# Editing a minibinder against dihydrofolate reductase

Our target was dihydrofolate reductase from Verrucomicrobiota.

Target sequence: MKAIVAIAENRIIGYRGGIPWKLPEDLRFFREITWGTTVIMGRKTYDSIGHPLPGRLNVVLTRKRFKAAGDGVLCFSDLKAAVRLCKQAEKKGGREVFVVGGACIYQALLPFCSEILITHVKGYDSLEGDTFFPPFEKEFSTKAFIRENRQMRIIRYLRGACQR

Starting binder: DPTRVLFKFGSAFQNGEDFSDEELRRWLRRLVENGLAEEAIEFLEAQAREGDEELREAARRYAAFFRRELARRQ

Computed backbone of the complex, before any changes:
């Protein structure tokens, strides 16, 4: 299981229910990386996207179910049941699993992740945020550069082998 | 893709489709062929416990049906 997220300074991922940056290359990267996978998200993130992510199987954590268009969405109220199903399907079907937000879902599922794909957004250093990605640097201490442009830097974080 | 069969079944259930016994047997056959029948049953049992209140009775009935049908195949 992996996480994928765009963060600004101080791990900001949102403000007042929205994302203030527009990053077309990050959206292309997100689609490229998550295509053909299973994605896990909270209801607020699903509603913000506005539709099931095409080419992916969508798991939505929500207490109140809704009808989703198409046949690629499962809803769970129980986080453990969602994780168990995704892990079993990954083993048997070979589909990778990505956690795609929001903050509560990242907080709850990060312990099950082996790596994080982070887009570090540039130019929002004084942004006032109210929604944050959990602290990760101590657990995910190994870094691998992916790409960079004027607006963003993408880094793959892996769990460090801190034990000898 | 075996996982897509599970999602097609689960999505149809969660969208309120009412399955006949014949439809349930067809779904179970597809799930068995894709190696995910037990996962489908566990999904239904989770829905029966903690899922949408309006679908819990159907979830219990469908899980029991699948378990009986699997037992007959043994």
């Amino acid at each position: 299981m992996k996480a994928i997220v765009a963060i600004a300074e101080n791990r900001i991922i949102g403000y007042r229910g929205g994302i203030p940056w527009k990053l077309p290359e990050d959206l292309r990267f997100f689609r490229e990386i998550t295509w053909g996978t299973t994605v896990i998200m909270g209801r607020k993130t699903y509603d913000s996207i506005g539709h099931p992510l095409p080419g992916r199987l969508n798991v939505v954590l929500t207490r109140k179910r809704f009808k989703a268009a198409g046949d690629g969405v499962l809803c769970f109220s129980d986080l453990k049941a969602a994780v168990r199903l995704c892990k079993q399907a990954e083993k048997k079907g070979g589909r990778e699993v990505f956690v795609v937000g929001g903050a509560c879902i990242y907080q709850a599922l990060l312990p099950f992740c082996s790596e994080i794909l982070i887009t570090h957004v540039k130019g929002y250093d004084s942004l006032e945020g109210d929604t944050f990605f959990p602290p990760f640097e101590k657990e995910f201490s190994t870094k691998a550069f992916i790409r960079e442009n004027r607006q963003m830097r993408i880094i793959r974080y892996l769990r460090g082998a801190c034990q000898r | 893709d075996p996982t897509r069969v599970l999602f097609k079944f689960g999505s149809a259930f969660q969208n309120g489709e009412d399955f006949s016994d014949e439809e349930l047997r067809r779904w179970l056959r597809r799930l068995v062929e894709n190696g995910l029948a037990e996962e489908a049953i566990e999904f239904l049992e989770a829905q029966a416990r903690e899922g949408d209140e309006e679908l819990r009775e159907a979830a219990r009935r469908y899980a029991a049906f699948f378990r009986r049908e699997l037992a007959r195949r043994q």

Every structure and outcome here was computed, and none was measured in an experiment.

## 1. E50H

Let's begin in binder helix 3 with E50H. The glutamate hydrogen-bonded through its backbone to target S77 and lay against target D78, another negative charge.

Predicted binding hardly moved, so the starting design remained our baseline. Histidine kept both contacts without the charge conflict, suggesting that the repulsion had cost little.

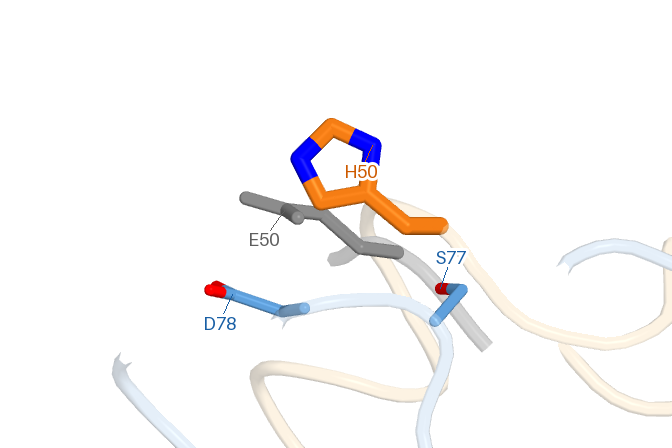
E50H beside target S77 and D78, with the old side chain gray, the new one orange and target residues blue. The close-ups each come from a single predicted structure, whose polar contacts are dashed; the discussion ignores those that don't recur across predictions.

## 2. E39P

On the same helix, E39P replaced a glutamate that touched target Q88 and formed a salt bridge with target K92.

The mutant was predicted to bind about as well as the baseline and was set aside. Proline touched only Q88, so the bridge looked dispensable. Prolines often disrupt helices, but this one was probably tolerated because it sat near the helix's beginning.

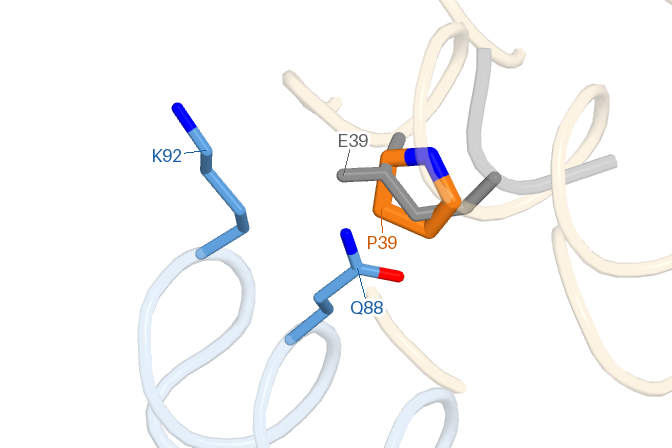
E39P with target Q88 and K92.

## 3. L36F

L36F put an aromatic ring in helix 3, where leucine had rested against target K92.

This edit was predicted to improve binding, and it became part of the baseline. Phenylalanine reached target A89 as well as K92, plausibly covering more nonpolar surface on that target helix. Elsewhere, binder F7 replaced binder F43 against target L85, and binder R49 paired with target D78.

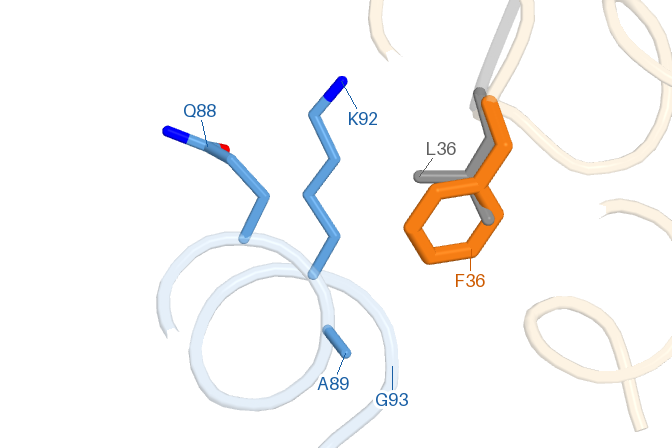
L36F among target Q88, A89, K92 and G93.

## 4. E39K

E39K reversed the charge of the binder glutamate that lay against target Q88 and bridged to K92.

It was predicted to impair binding severely, and was dropped. The binder could no longer be placed reliably on the target. Since proline had given up the same bridge harmlessly, the likelier problem was a positive charge facing K92.

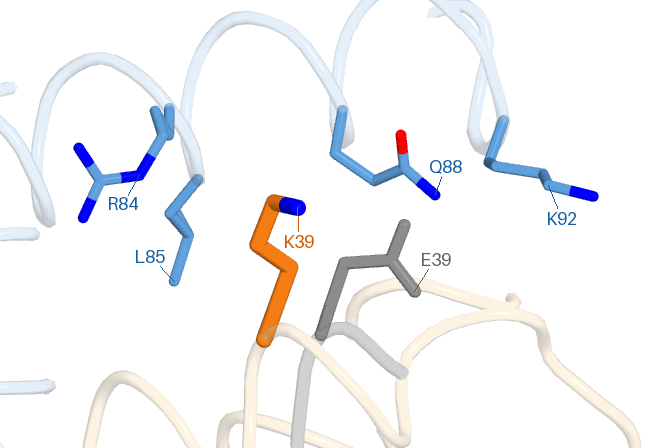
E39K with target R84, L85, Q88 and K92.

## 5. L55E

Over in binder helix 4, L55E replaced a leucine that had no consistent contact with the target.

Predicted binding improved, giving us a new baseline. The glutamate formed a salt bridge with R65 in a target loop, and binder Q14 and Q47 also gained contacts with that arginine. A complementary charge may have helped organize a small polar network.

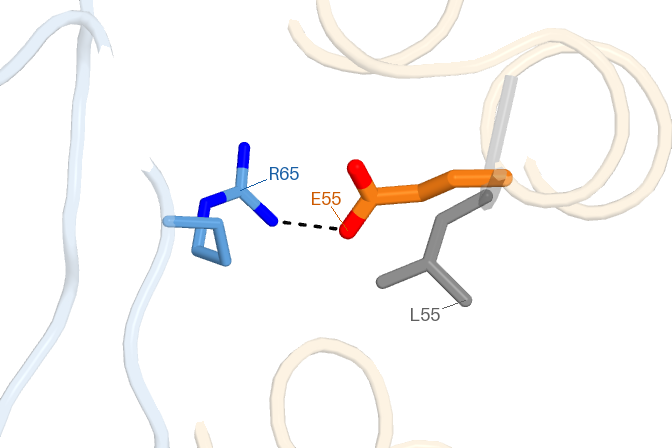
L55E and target R65.

## 6. N15R

In helix 1, N15R lengthened a residue that only grazed target K67, A68 and G70.

The edit left predicted binding essentially unchanged and was not kept. Yet R15 made hydrogen bonds with target K67 and G70 and a salt bridge with D71. Binder Q14 meanwhile lost its packing against target R65 and L74, so the gains may have been offset.

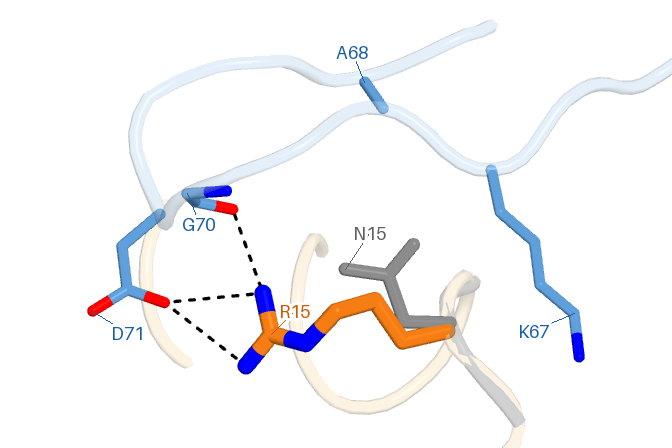
N15R beside target K67, A68, G70 and D71.

## 7. Q47M and E55N

This mutant changed two partners of target R65: Q47M replaced a hydrogen-bonding glutamine in helix 3, and E55N replaced the salt-bridging glutamate in helix 4.

Together they made little difference to predicted binding, and the baseline stood. Methionine settled against target F76, while asparagine scarcely reached R65. New nonpolar packing might have balanced the lost polar contacts, but we could not separate the edits.

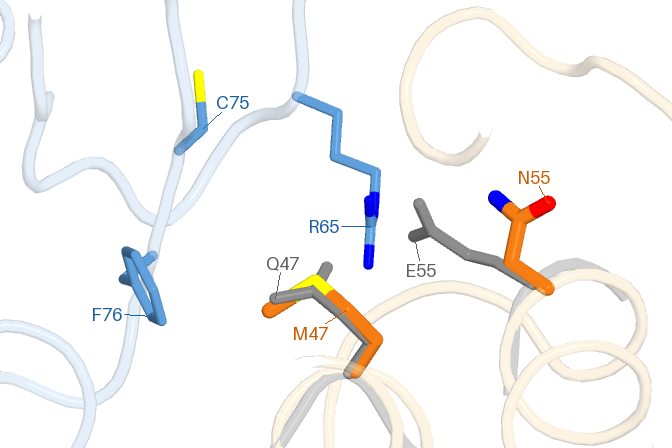
Q47M and E55N with target R65, C75 and F76.

## 8. Q47E

Q47E kept the shape of the binder glutamine that hydrogen-bonded to target R65, but added a negative charge.

A large loss of binding was predicted, and the edit was discarded. The binder shifted, leaving E47 bridged to target R84 but close to the acidic D78. Binder F7 moved from target G72 and L74 to F76, C86 and A89. The added charge apparently favored a different, poorer placement.

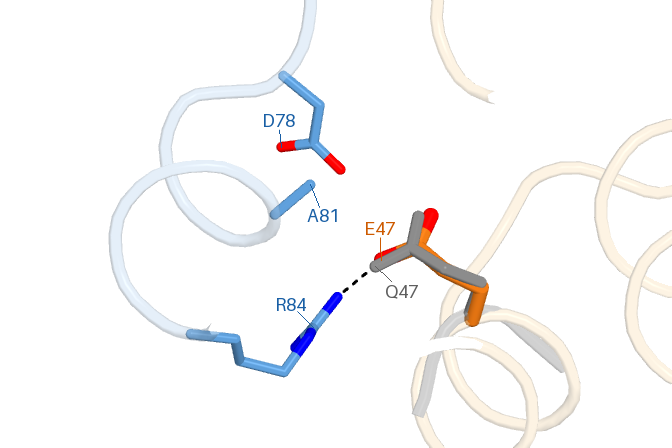
Q47E with target D78, A81 and R84, the old binder overlaid on the new pose.

## 9. Q14R

Back in helix 1, Q14R replaced a glutamine that touched target R65, L74 and C75 and hydrogen-bonded to the C75 backbone.

This was predicted to impair binding greatly, so glutamine stayed. Arginine retained only the packing against C75, and binder Q47 lost its hydrogen bond to R65. The longer, positive side chain probably suited neither the backbone geometry nor the neighboring target arginine.

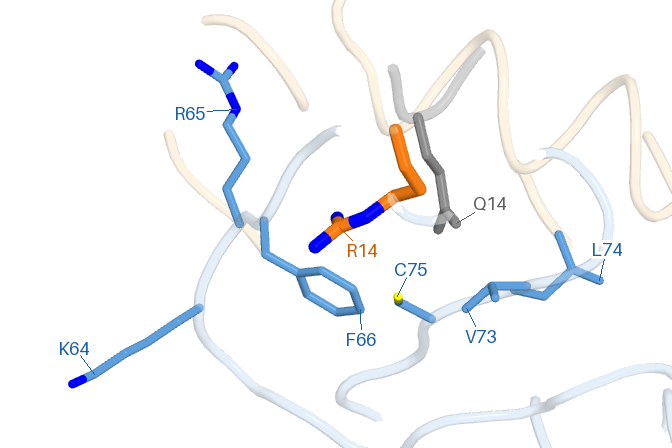
Q14R among target K64, R65, F66, V73, L74 and C75.

## 10. R49Y

R49Y replaced a helix 3 arginine that, in this baseline, merely brushed target D78.

The edit was predicted to impair binding and was left behind. Tyrosine found no lasting partner. The contacts explained little here, although arginine may have offered some longer-range attraction to D78.

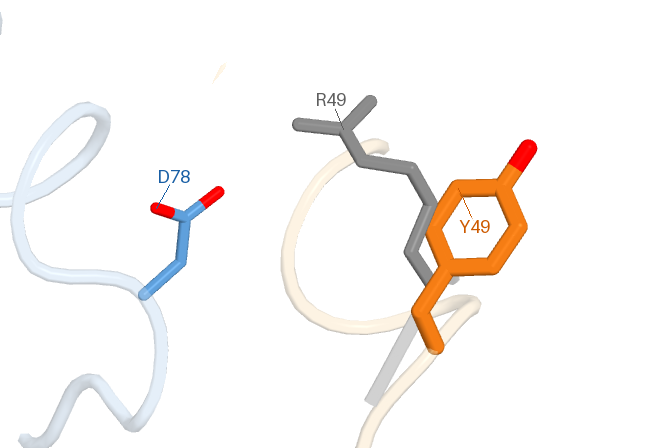
R49Y and target D78.

## 11. F36V and E42Q

Two helix 3 edits came together. F36V shrank the residue lying against target A89 and K92, and E42Q neutralized a glutamate bridged to target R84.

Predicted binding fell sharply, and neither was kept. Valine touched only K92, glutamine just grazed target Q88, and the binder shifted, pulling its T3 away from target L57 and R95. Lost bulk, lost charge or both could have been responsible.

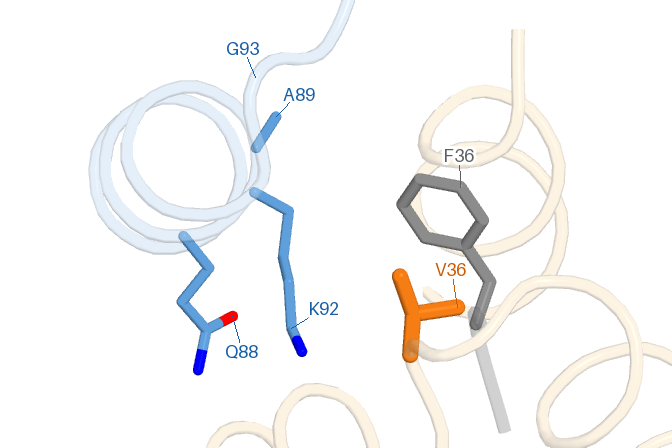
F36V with target Q88, A89, K92 and G93.

## 12. D1Y

At the binder's N-terminus, D1Y replaced an aspartate that formed a salt bridge with target R95.

The mutant was predicted to bind far more weakly, so the baseline held. Notice that tyrosine touched target G36, R56, L57 and R95 and hydrogen-bonded to the backbone of G55 and R56. Those contacts apparently could not make up for the charge pair, and binder T3 lost its contact with R95 too.

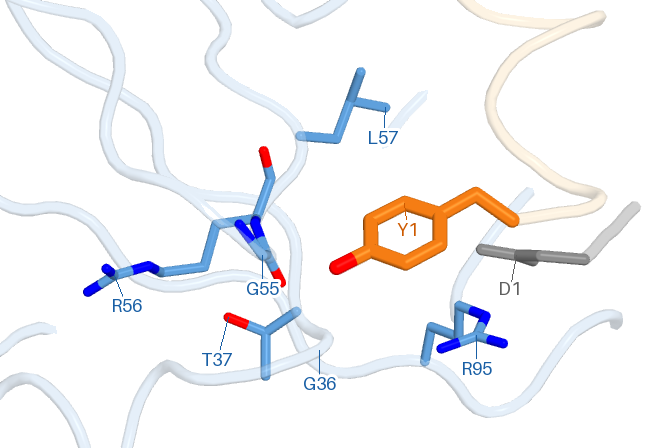
D1Y among target G36, T37, G55, R56, L57 and R95.

## 13. E39Q

E39Q took the charge off the helix 3 glutamate that touched target Q88 and paired with K92.

No appreciable change in binding was predicted, and the edit was not adopted. Glutamine still touched both residues, with a hydrogen bond to K92 replacing the salt bridge. Again, this position seemed not to need a negative charge.

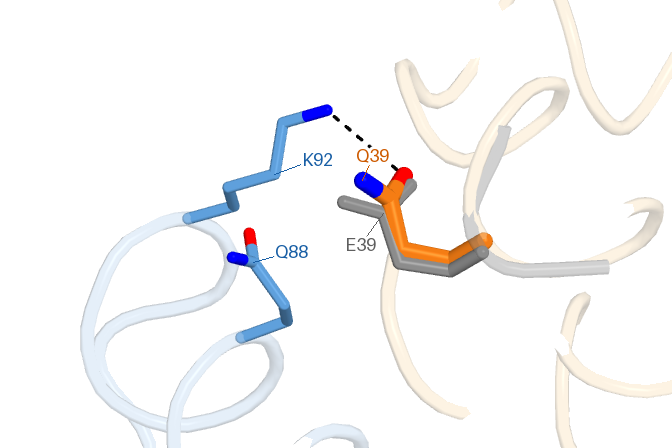
E39Q beside target Q88 and K92.

## 14. A46I

Further along helix 3, A46I enlarged an alanine that only just reached target A81.

It was predicted to improve binding and joined the baseline. Isoleucine packed against target F76 and A81, probably filling spare hydrophobic space. The contacts around target L85 changed too: binder E39, E42 and F43 gained them, while binder L6 and F7 lost them.

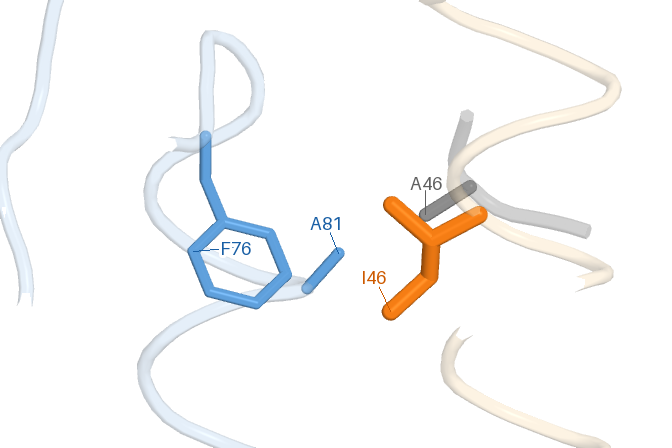
A46I with target F76 and A81.

## 15. G10P

G10P placed proline within helix 1, where glycine had lightly touched target L74.

The prediction was for severely impaired binding, and glycine stayed. No dependable bound arrangement emerged. Proline lacks the backbone hydrogen that a helix interior needs, so it may have distorted the helix carrying binder F7 and Q14, or simply crowded L74.

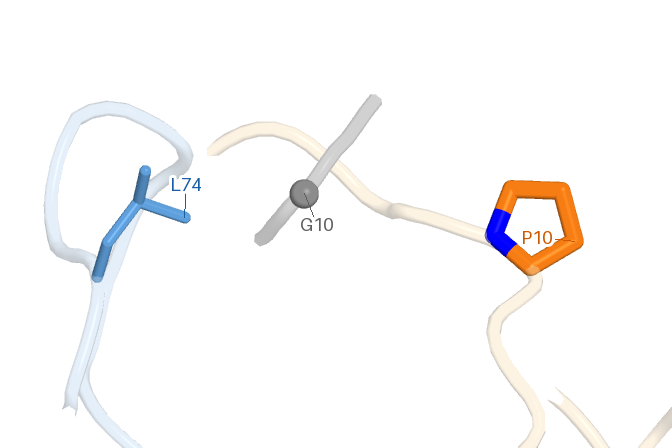
G10P near target L74, with the mutant overlaid on the baseline pose.

## 16. G35D and E39V

G35D changed a binder loop glycine whose backbone hydrogen-bonded to target K92. Alongside it, E39V replaced the glutamate that now touched target L85 and bridged to K92.

The pair was predicted to improve binding, and both were carried forward. Aspartate took over the bridge to K92, while valine lay against target L85 and Q88. Binder I46 also reached L85. Dividing charge pairing and nonpolar packing between two positions may have helped, though neither edit was tested alone.

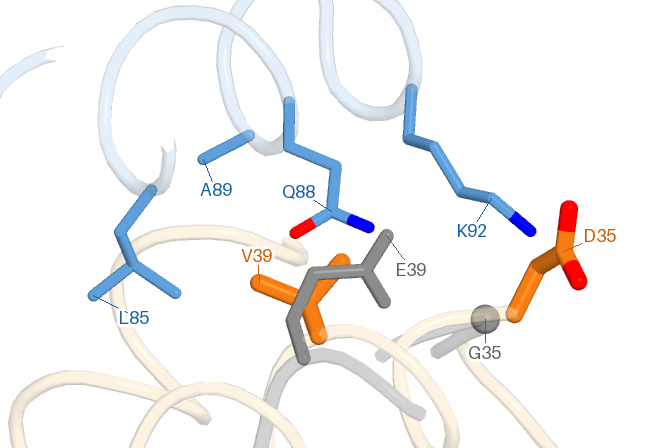
G35D and E39V with target L85, Q88, A89 and K92.

## 17. N15R

On this baseline, N15R again replaced the helix 1 asparagine skimming target K67, A68 and G70.

Predicted binding stayed level, and asparagine remained. Arginine bonded to the target G70 backbone and bridged to D71, this time with no losses elsewhere. Perhaps, in both cases, the new bonds only repaid the cost of shedding water and restraining a flexible side chain.

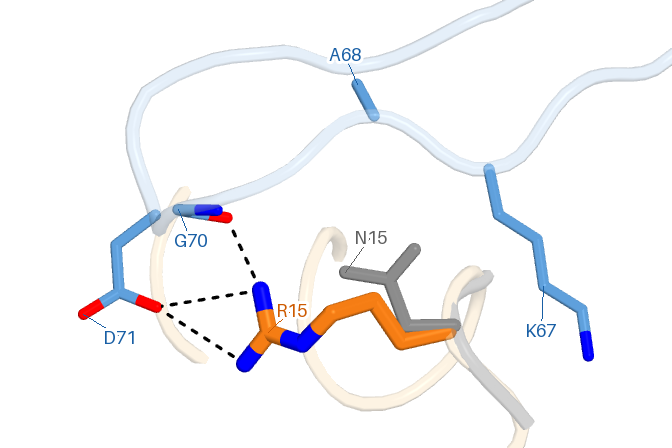
N15R with target K67, A68, G70 and D71.

## 18. D1R

D1R reversed the charge of the binder's terminal aspartate, the partner of target R95.

This edit was predicted to impair binding heavily and was rejected. The mutant had no reliable placement on the target. Repulsion from R95 was plausible, and together with D1Y, the result suggested that the negative charge itself mattered.

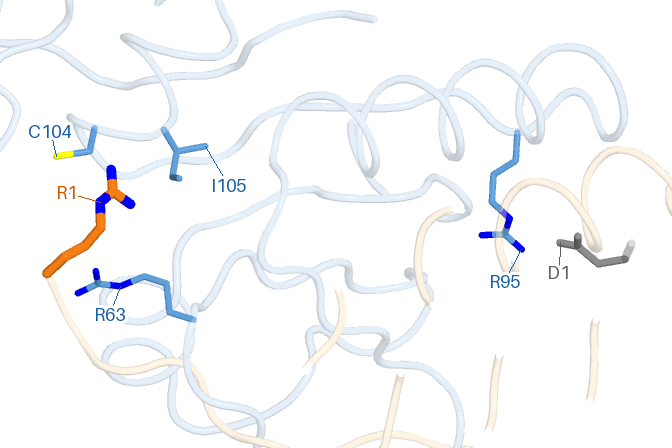
D1R with target R63, R95, C104 and I105, the mutant overlaid on the baseline pose.

## What the predictions favored

The best design was mutant 16, carrying G35D, L36F, E39V, A46I and L55E. It was predicted to bind far better than the start, with a confidently modelled interface.

Final binder: DPTRVLFKFGSAFQNGEDFSDEELRRWLRRLVENDFAEVAIEFLEIQAREGDEEEREAARRYAAFFRRELARRQ

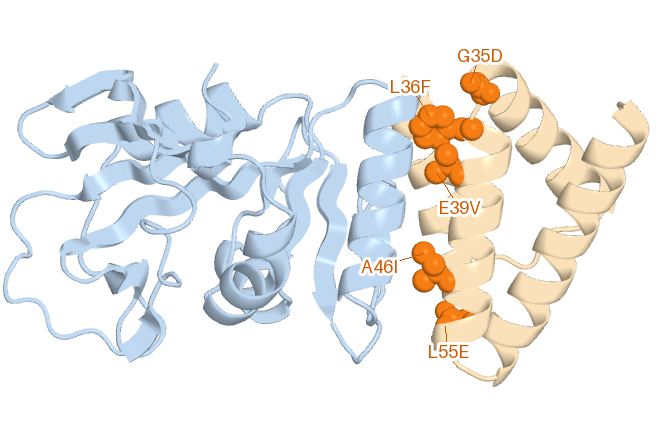
The final complex, with the target pale blue, the binder pale orange and the changed side chains as orange spheres.

So what did this target want? The predictions favored a nonpolar center. Binder F7 covered the target strands around L57, V59 and L74, while binder F43 and I46 met target F76 and L85. Larger hydrophobic side chains helped at binder positions 36 and 46, with F36 reaching target A89.

Around that center, they favored acidic binder residues facing the target's positive charges: D1 with R95, E55 with R65 and, as part of a paired edit, D35 with K92. Neutral glutamines suited binder positions 14 and 47, bonding to the target's C75 backbone and R65 respectively. Binder position 39 accepted several uncharged residues.

They argued against positive charge at binder positions 1, 14 and 39, glutamate at 47, tyrosine at 1 or 49, proline at 10, and F36V combined with E42Q. And as N15R and D1Y showed us, extra contacts alone did not ensure better predicted binding.